# An antibody against a charge-rimmed patch on a HemN C-terminal domain

A hydrophobic patch bordered by charged residues makes competing demands on a binder. Covering it releases water from nonpolar side chains, but also takes water from the neighbouring charges, which then need new partners. The target here, a HemN C-terminal domain-containing protein from Oscillospiraceae, presents such a site to an antibody Fv.

Target sequence: MSLTMLEEKTCSVFDIINSYNGITIEELIDNLNSKYADSFFFNAHVTLDDLIETNVLIGRLKIDNGCIFITERGKQYLNTLK

Starting antibody: VH: EVQLLESGGDLIQPGGSLRLSCAASGVILSDYFMSWVRQAPGKGLEWVSIIASETITGYADSVKGRFTISRDNSKNTLYLQMHSLRAEDTAVYYCARLTSDAYFDVWGKGTTVTVSS VL: DIVMTQSPSFLSASVGDRVTITCRASQGINNDLAWYQQKPGKAPKLLIQAASTLQSGVPSRFSGSGSGTEFTLTISSLQPEDFATYYCQQDYGLPFTFGQGTKVEIK

Here is the predicted structure of the unmutated complex.
Amino acid sequence: MSLTMLEEKTCSVFDIINSYNGITIEELIDNLNSKYADSFFFNAHVTLDDLIETNVLIGRLKIDNGCIFITERGKQYLNTLK
Amino acid sequence: EVQLLESGGDLIQPGGSLRLSCAASGVILSDYFMSWVRQAPGKGLEWVSIIASETITGYADSVKGRFTISRDNSKNTLYLQMHSLRAEDTAVYYCARLTSDAYFDVWGKGTTVTVSS
Amino acid sequence: DIVMTQSPSFLSASVGDRVTITCRASQGINNDLAWYQQKPGKAPKLLIQAASTLQSGVPSRFSGSGSGTEFTLTISSLQPEDFATYYCQQDYGLPFTFGQGTKVEIK
């Protein structure tokens, strides 16, 4: 199995979120910038905001008081990407 | 007992506007994601829209820019504002509650929208 | 969009028969699949979530299996109240999509 670019980006984002008990968008961006080139968020295909909101809507992430959390459904999904 | 009751369906001409309501009882809507799902006469089910919060919403491509999902938590009511209605929007519209795993576990009885030239 | 294709579209059966309905996804969706039952003039009813998890109050004669791209709903011994249309639905990604439905009719 090979991952799509979207799946690879999602795995990277979820790994960071999973290592915290709640992370702000600013903290998430800082983590991503330390690991990847600045263009990670703004490539032509997917924005970070789009990725987060889509995964909130399908139950893999949740947002509470400005902090992003991974759900059990999100952890299960992350495991399928590794 | 959780109940969802849709209203606002009507016969309307193409290009018209309509607002559907879904009143909830036995449940606090703000605790759940809510969705609209429609079914054209004699056809299958089609997801229309979902709301997680006032700022996080999703739409099927066929309705983007024309329909707006919203809710009023003080009235425990979900809405679907529809504009620029087309014949293909003719359907029974259901409001539905989502489980935490994004499955539709509670459905309303439906309200019928007919768009006829 | 993830296309969900059910087979058969129609199924004629007798009370007591074992009925199997299949649902195929156009891409892998893990186990992110639900089954719904709908009777004429009524809203759909969730039967099974996560491919195989039976909802509370649903008779044990209903079961679901599969993962990836191929899924089945089985009714082990068809009862009079099971004559209905059945839909699969994926929640792996947006837009959520349903199969075209399988109508189970009296033979």
């Amino acid at each position: 199995m090979s991952l799509t670019m979207l799946e690879e980006k999602t795995c990277s984002v979820f790994d960071i979120i999973n290592s915290y008990n709640g992370i702000t968008i600013e903290e998430l961006i800082d983590n991503l910038n330390s690991k990847y080139a600045d263009s990670f968020f703004f490539n032509a295909h997917v924005t970070l905001d789009d990725l987060i909101e889509t995964n909130v809507l399908i139950g893999r992430l949740k947002i509470d008081n400005g902090c992003i959390f991974i759900t059990e459904r999100g952890k299960q999904y992350l495991n399928t990407l590794k | 007992e959780v109940q969802l009751l849709e209203s606002g369906g009507d016969l309307i001409q193409p290009g018209g506007s309509l607002r559907l309501s879904c009143a909830a009882s036995g449940v606090i809507l703000s605790d759940y994601f809510m969705s609209w799902v429609r079914q054209a006469p004699g056809k299958g089910l089609e997801w229309v829209s979902i709301i997680a919060s006032e700022t996080i919403t999703g739409y099927a491509d066929s309705v983007k820019g024309r329909f707006t999902i919203s809710r009023d938590n003080s009235k425990n009511t979900l809405y679907l504002q529809m504009h620029s209605l087309r014949a293909e929007d003719t359907a029974v519209y259901y409001c539905a509650r989502l489980t935490s795993d994004a499955y539709f576990d509670v459905w309303g009885k439906g309200t019928t929208v007919t768009v006829s030239s | 969009d993830i296309v969900m294709t059910q087979s058969p579209s129609f199924l004629s059966a007798s009370v007591g028969d074992r009925v199997t309905i299949t649902c195929r996804a156009s891409q892998g969706i893990n186990n992110d699949l639900a089954w719904y039952q709908q009777k004429p003039g009524k809203a759909p009813k969730l039967l099974i979530q996560a491919a195989s998890t039976l909802q509370s109050g649903v008779p044990s004669r209903f079961s679901g299996s599969g993962s990836g791209t191929e899924f089945t709903l089985t009714i082990s011994s068809l009862q009079p109240e099971d004559f209905a249309t059945y839909y699969c639905q994926q929640d792996y990604g947006l837009p959520f999509t349903f199969g075209q439905g399988t109508k189970v009719e009296i033979k």

All structures and outcomes below come from computer prediction, and none has been measured in a laboratory. Numbering runs sequentially along each chain. Antibody residues are marked VH or VL, and the others belong to the target.

The site is largely helical. In the starting model, VH Phe33, VH Ile50 and VH Ile56 surround target Leu57, while VH Ala102 and VL Phe96 meet Ile58, and VL Leu94 spans both. On one flank, target Arg73 forms salt bridges with VL Asp32 and VL Asp91. On another lie target Asp50 and Glu53. Each step mutates the working design, the best so far, and is compared with it.

## The hydrophobic patch and its neighbours

The first step pairs VH Ile50→Leu with VL Leu94→Phe, and computed binding goes down sharply. Both original side chains rest against target Leu57, with VL Leu94 also reaching Ile58. The variant cannot be placed reliably on the target, so its contacts are unknown. Altered branching or a bulky ring may spoil a close fit, but neither mutation can be singled out. Both are discarded.

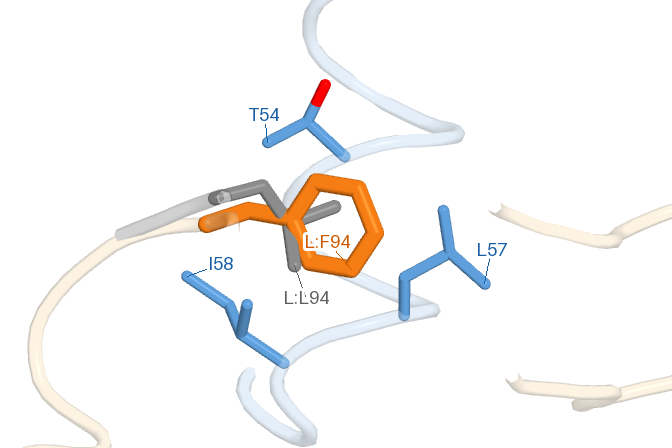
VL Leu94→Phe with target Thr54, Leu57 and Ile58, showing the old side chain in gray, the new one in orange and the target residues in blue. Each close-up shows one of several predicted models, with close polar atoms joined by dashes; the discussion ignores those that don't recur across predictions.

With VH Ile56→Lys, the antibody is expected to be a much weaker binder. The isoleucine lies across target Glu53, Val56 and Leu57, whereas the lysine variant yields no trustworthy complex. Lysine could in principle pair with Glu53, but a branched, nonpolar cover for Val56 and Leu57 appears to matter more. Isoleucine stays.

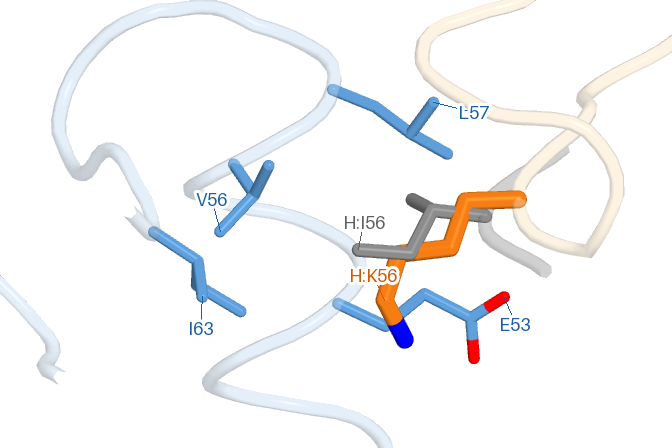
VH Ile56→Lys with target Glu53, Val56, Leu57 and Ile63.

The next step combines VL Asp91→Thr and VL Leu94→Phe, and predicted binding is reduced. The aspartate holds target Arg73 through a salt bridge and a backbone hydrogen bond, while the leucine covers Leu57 and Ile58. How the variant sits is uncertain. The phenylalanine is shared with the first step, which makes it a suspect, though it is never tested alone. Neither mutation is kept.

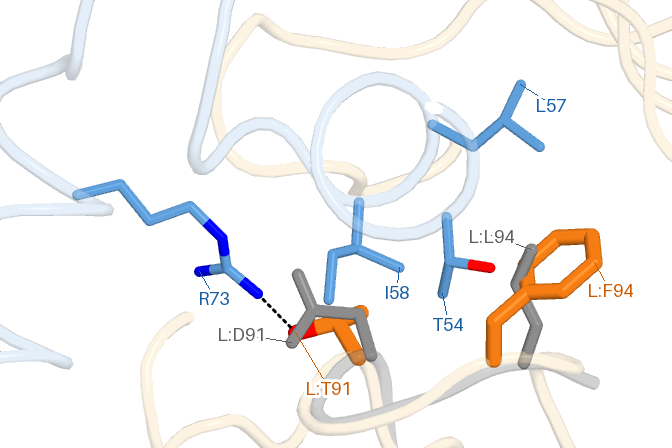
VL Leu94→Phe and VL Asp91→Thr with target Thr54, Leu57, Ile58 and Arg73.

VH Thr55→Lys leaves predicted binding essentially unchanged. Threonine only grazes target Glu53, and lysine does no more. A positive charge in the general vicinity of an acid seems to earn little without a salt bridge, and the working design retains threonine.

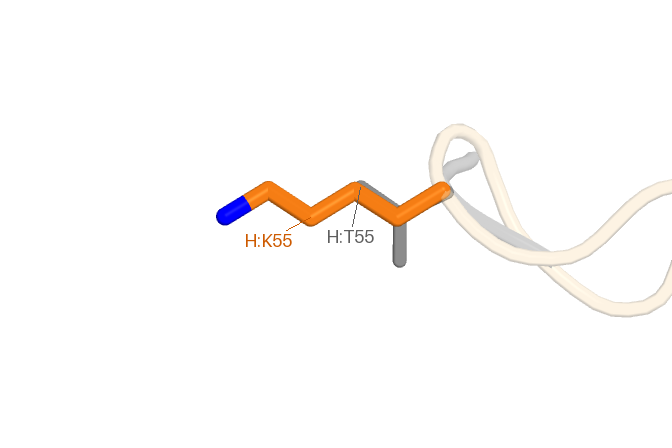
VH Thr55→Lys, with no target residue near enough to be drawn.

A variant carrying VH Gly58→His and VL Phe96→Trp is predicted to bind far more weakly. Beforehand, the glycine makes marginal contact with target Leu57 and the phenylalanine sits against Ile58. Afterwards, no dependable arrangement emerges. Both mutations add bulk beside the patch, so crowding is plausible, but their effects cannot be separated. The pair is dropped.

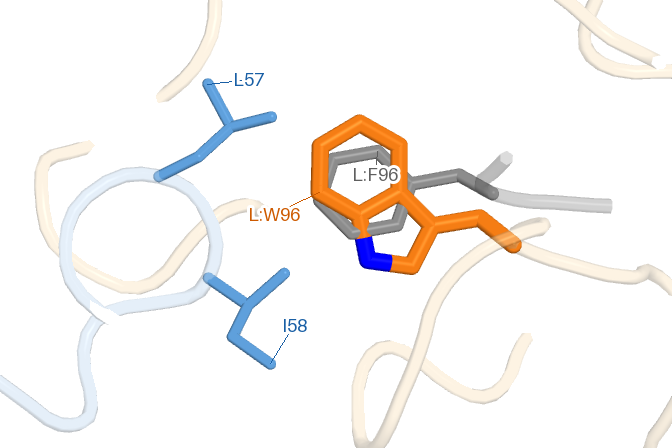
VL Phe96→Trp with target Leu57 and Ile58.

## The CDR-H3 and CDR-L3 loops

After VH Ser100→Tyr, computed binding stays about level. Serine brushes target Gly59 and Arg73, and tyrosine makes an equally faint contact with Thr71. This position apparently has room for a ring but offers it little to bury. Serine is retained.

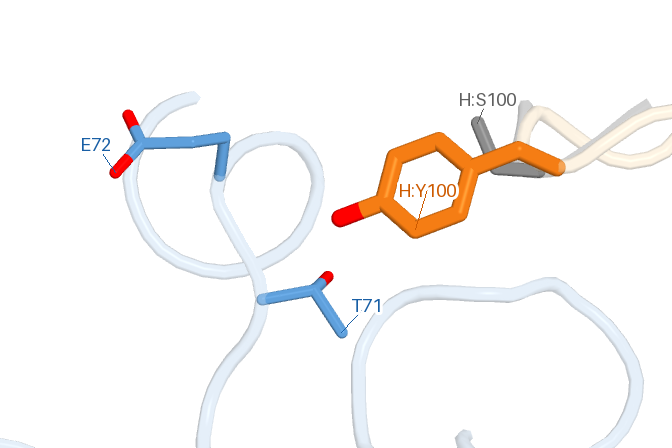
VH Ser100→Tyr with target Thr71 and Glu72.

VL Leu94→Gln, made alone, greatly reduces predicted binding. Leucine contacts target Leu57 and Ile58, and with glutamine the model no longer settles on a credible complex. The side chains are broadly similar in size, so the likely cost is a polar amide facing hydrocarbon that cannot satisfy its hydrogen bonds. Together with the phenylalanine variants, this suggests a preference for a medium aliphatic side chain, and leucine remains.

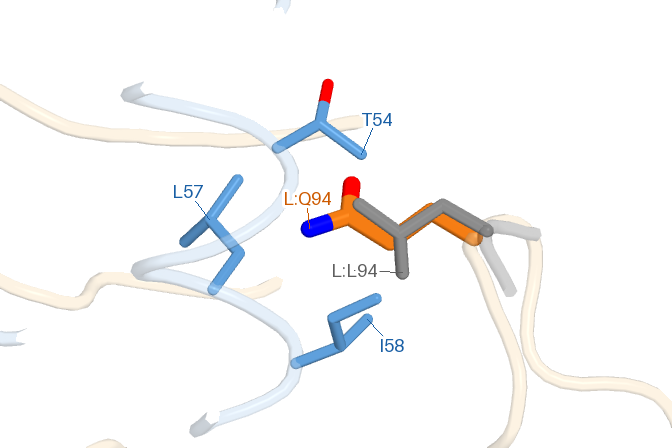
VL Leu94→Gln, laid onto the earlier design's pose, with target Thr54, Leu57 and Ile58.

Computed binding goes down steeply with VL Tyr92→Leu. Tyrosine leans against target Tyr77 and makes a backbone hydrogen bond with Arg60, while the variant's placement is unresolved. Leucine offers the same backbone groups, so loss of the broad aromatic surface is the likelier cause. The working design keeps tyrosine.

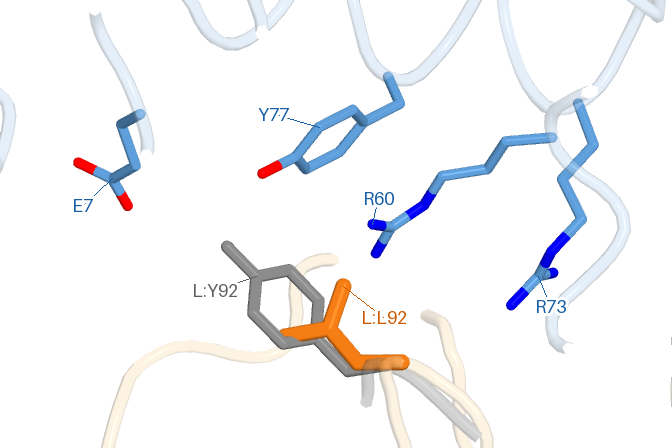
VL Tyr92→Leu, laid onto the earlier design's pose, with target Glu7, Arg60, Arg73 and Tyr77.

## CDR-H2 and the acidic flank

Combining VH Ile50→Val with VH Gly58→Asp gives what is expected to be a far weaker binder. Both original residues face target Leu57, the isoleucine closely and the glycine loosely, but the new complex is too uncertain to read. Valine may leave a gap, and aspartate may be repelled by target Asp50 and Glu53. Either could account for the result, and neither mutation is carried forward.

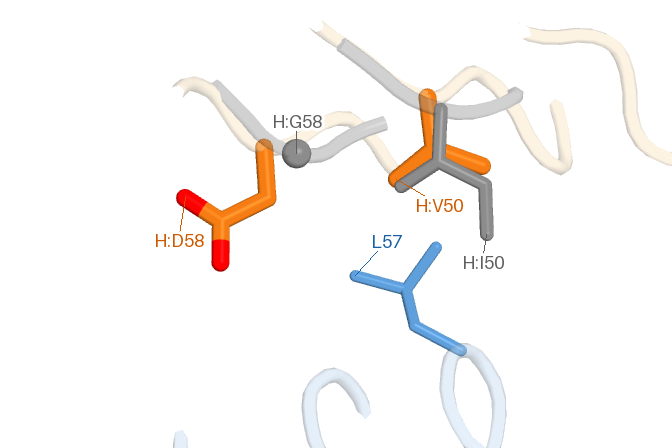
VH Ile50→Val and VH Gly58→Asp with target Leu57.

Combining VH Thr57→Asn with VH Gly58→Arg gives an antibody predicted to bind much more tightly. Where glycine hardly reaches target Leu57, arginine lies along it and forms salt bridges with Asp50 and Glu53. The asparagine gives up threonine's slight touch on Leu57 and finds no steady partner. Across the interface, VL Asp32 also settles against target Arg73.

The contacts point to arginine, whose hydrocarbon stem and charged tip suit the boundary between a nonpolar patch and an acidic rim. No variant isolates it, however, so the gain belongs to the pair. Both mutations enter the working design.

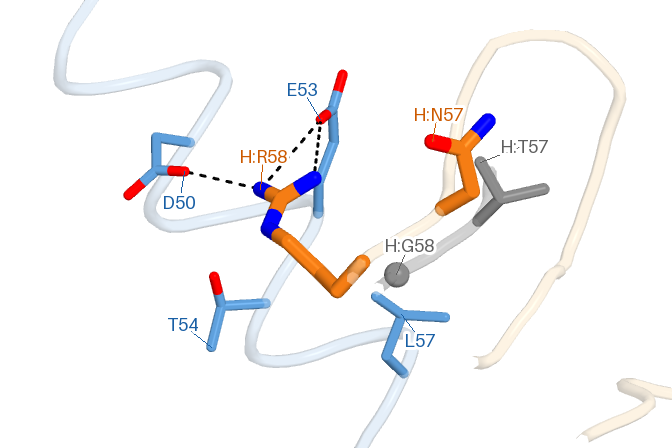
VH Gly58→Arg and VH Thr57→Asn with target Asp50, Glu53, Thr54 and Leu57.

## Around target Arg73

With VH Asp101→Gly, predicted binding is reduced. The backbone hydrogen bond to target Arg73 is present before and after, so the contacts do not explain the decline. Glycine may loosen the loop, or a negative charge near Arg73 may help at a distance. Aspartate stays.

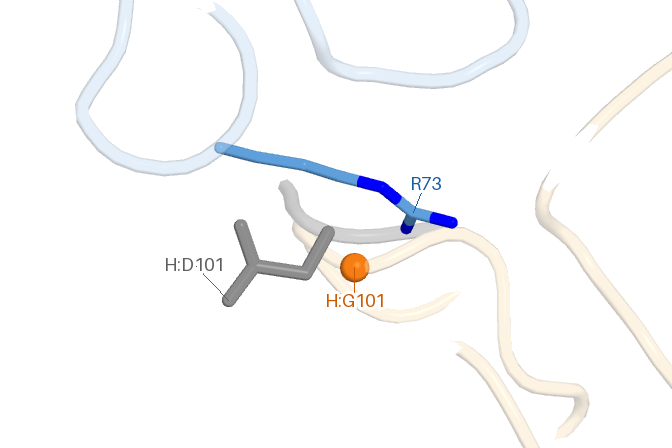
VH Asp101→Gly with target Arg73.

With VL Asp91→Asn, computed binding goes up. The backbone hydrogen bond to target Arg73 persists, and the salt bridge becomes a side-chain hydrogen bond. VL Asp32 loses its close packing against Arg73 but keeps its salt bridge. Since the arginine already has that counter-charge, a neutral amide may satisfy it at a lower cost in desolvation than another carboxylate. Asparagine joins the working design.

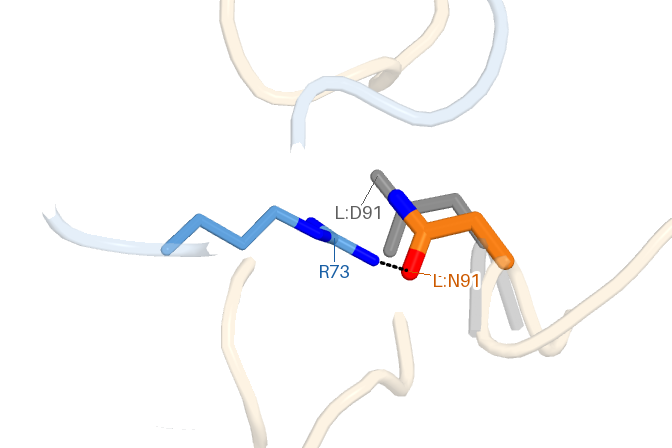
VL Asp91→Asn with target Arg73.

The variant with VH Asp101→Val and VL Tyr92→Arg is predicted to bind more weakly. Both positions keep their backbone hydrogen bonds, and valine adds packing against target Arg73. The new arginine preserves contact with Tyr77 and hydrogen-bonds to Thr80, but it comes close to the like charge of Arg60. Meanwhile, VL Phe96 loses its hold on target Ile58. Repulsion and poorer coverage of the patch may outweigh the added contacts, though each mutation's share is unknown. Both are set aside.

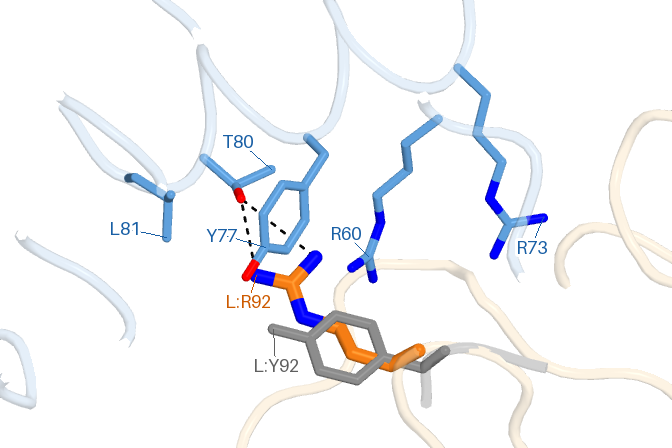
VL Tyr92→Arg with target Arg60, Arg73, Tyr77, Thr80 and Leu81.

VL Asn91→Gly sends computed binding down. The backbone hydrogen bond to target Arg73 survives, but the side-chain bond disappears. This suggests that asparagine's advantage involves more than removing a charge, and that Arg73 still benefits from a hydrogen-bond acceptor here. Asparagine is retained.

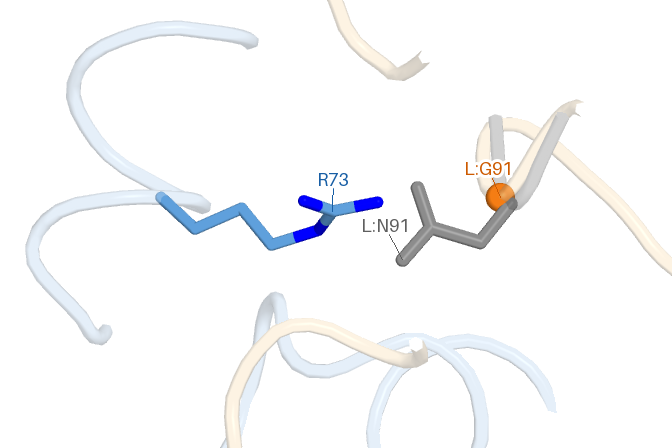
VL Asn91→Gly with target Arg73.

When VH Phe33→Tyr accompanies VL Asp32→Gly, predicted binding is greatly reduced. Tyrosine covers target Val56 and Leu57 as phenylalanine does, whereas glycine leaves only a glancing contact in place of the salt bridge to Arg73. The lost ion pair is the more evident explanation, particularly with VL position 91 now neutral, although a penalty from the added hydroxyl cannot be excluded. Neither mutation is adopted.

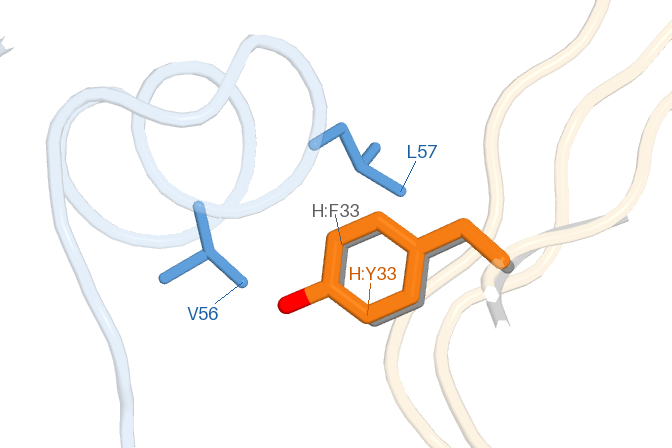
VH Phe33→Tyr with target Val56 and Leu57.

## The interface as a whole

The best design overall carries VH Thr57→Asn, VH Gly58→Arg and VL Asp91→Asn. Its interface is modelled with confidence, and it is expected to be a much stronger binder than the starting antibody.

Final antibody: VH: EVQLLESGGDLIQPGGSLRLSCAASGVILSDYFMSWVRQAPGKGLEWVSIIASETINRYADSVKGRFTISRDNSKNTLYLQMHSLRAEDTAVYYCARLTSDAYFDVWGKGTTVTVSS VL: DIVMTQSPSFLSASVGDRVTITCRASQGINNDLAWYQQKPGKAPKLLIQAASTLQSGVPSRFSGSGSGTEFTLTISSLQPEDFATYYCQQNYGLPFTFGQGTKVEIK

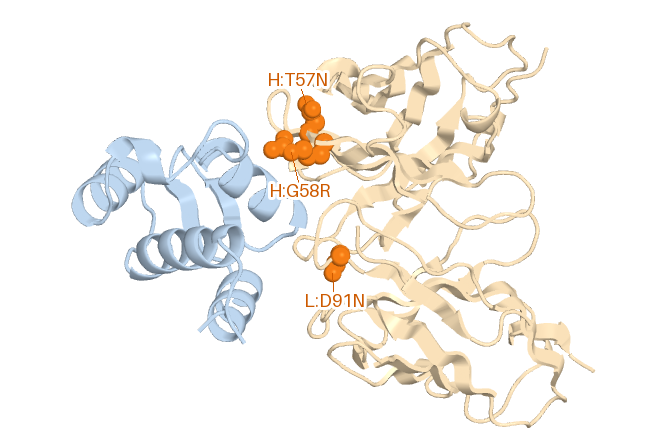
The final complex, with the target in pale blue, the antibody in pale orange and the side chains that differ from the start as orange spheres.

The predictions favor a closely fitted, nonpolar cover over target Val56, Leu57 and Ile58, supplied by VH Phe33, VH Ile50, VH Ile56, VH Ala102, VL Leu94 and VL Phe96. The clearest cases are VH Ile56 and VL Leu94, where a charged or polar replacement alone is very costly. Resizing side chains in this cover also looks risky, although that evidence comes from paired mutations.

At the rim, the predictions favor a long, positive side chain at VH position 58 that reaches target Asp50 and Glu53, tested here alongside VH Asn57. Target Arg73 is best served by a carboxylate at VL position 32, a neutral amide at VL position 91 and aspartate retained at VH position 101. Target Tyr77 appears to prefer an aromatic partner at VL position 92. The changes to avoid are stripping Arg73's partners down to glycine and, more tentatively, placing like charges near target Arg60 or the acidic flank. Little is expected from VH positions 55 and 100, where the side chains tried only skim the target.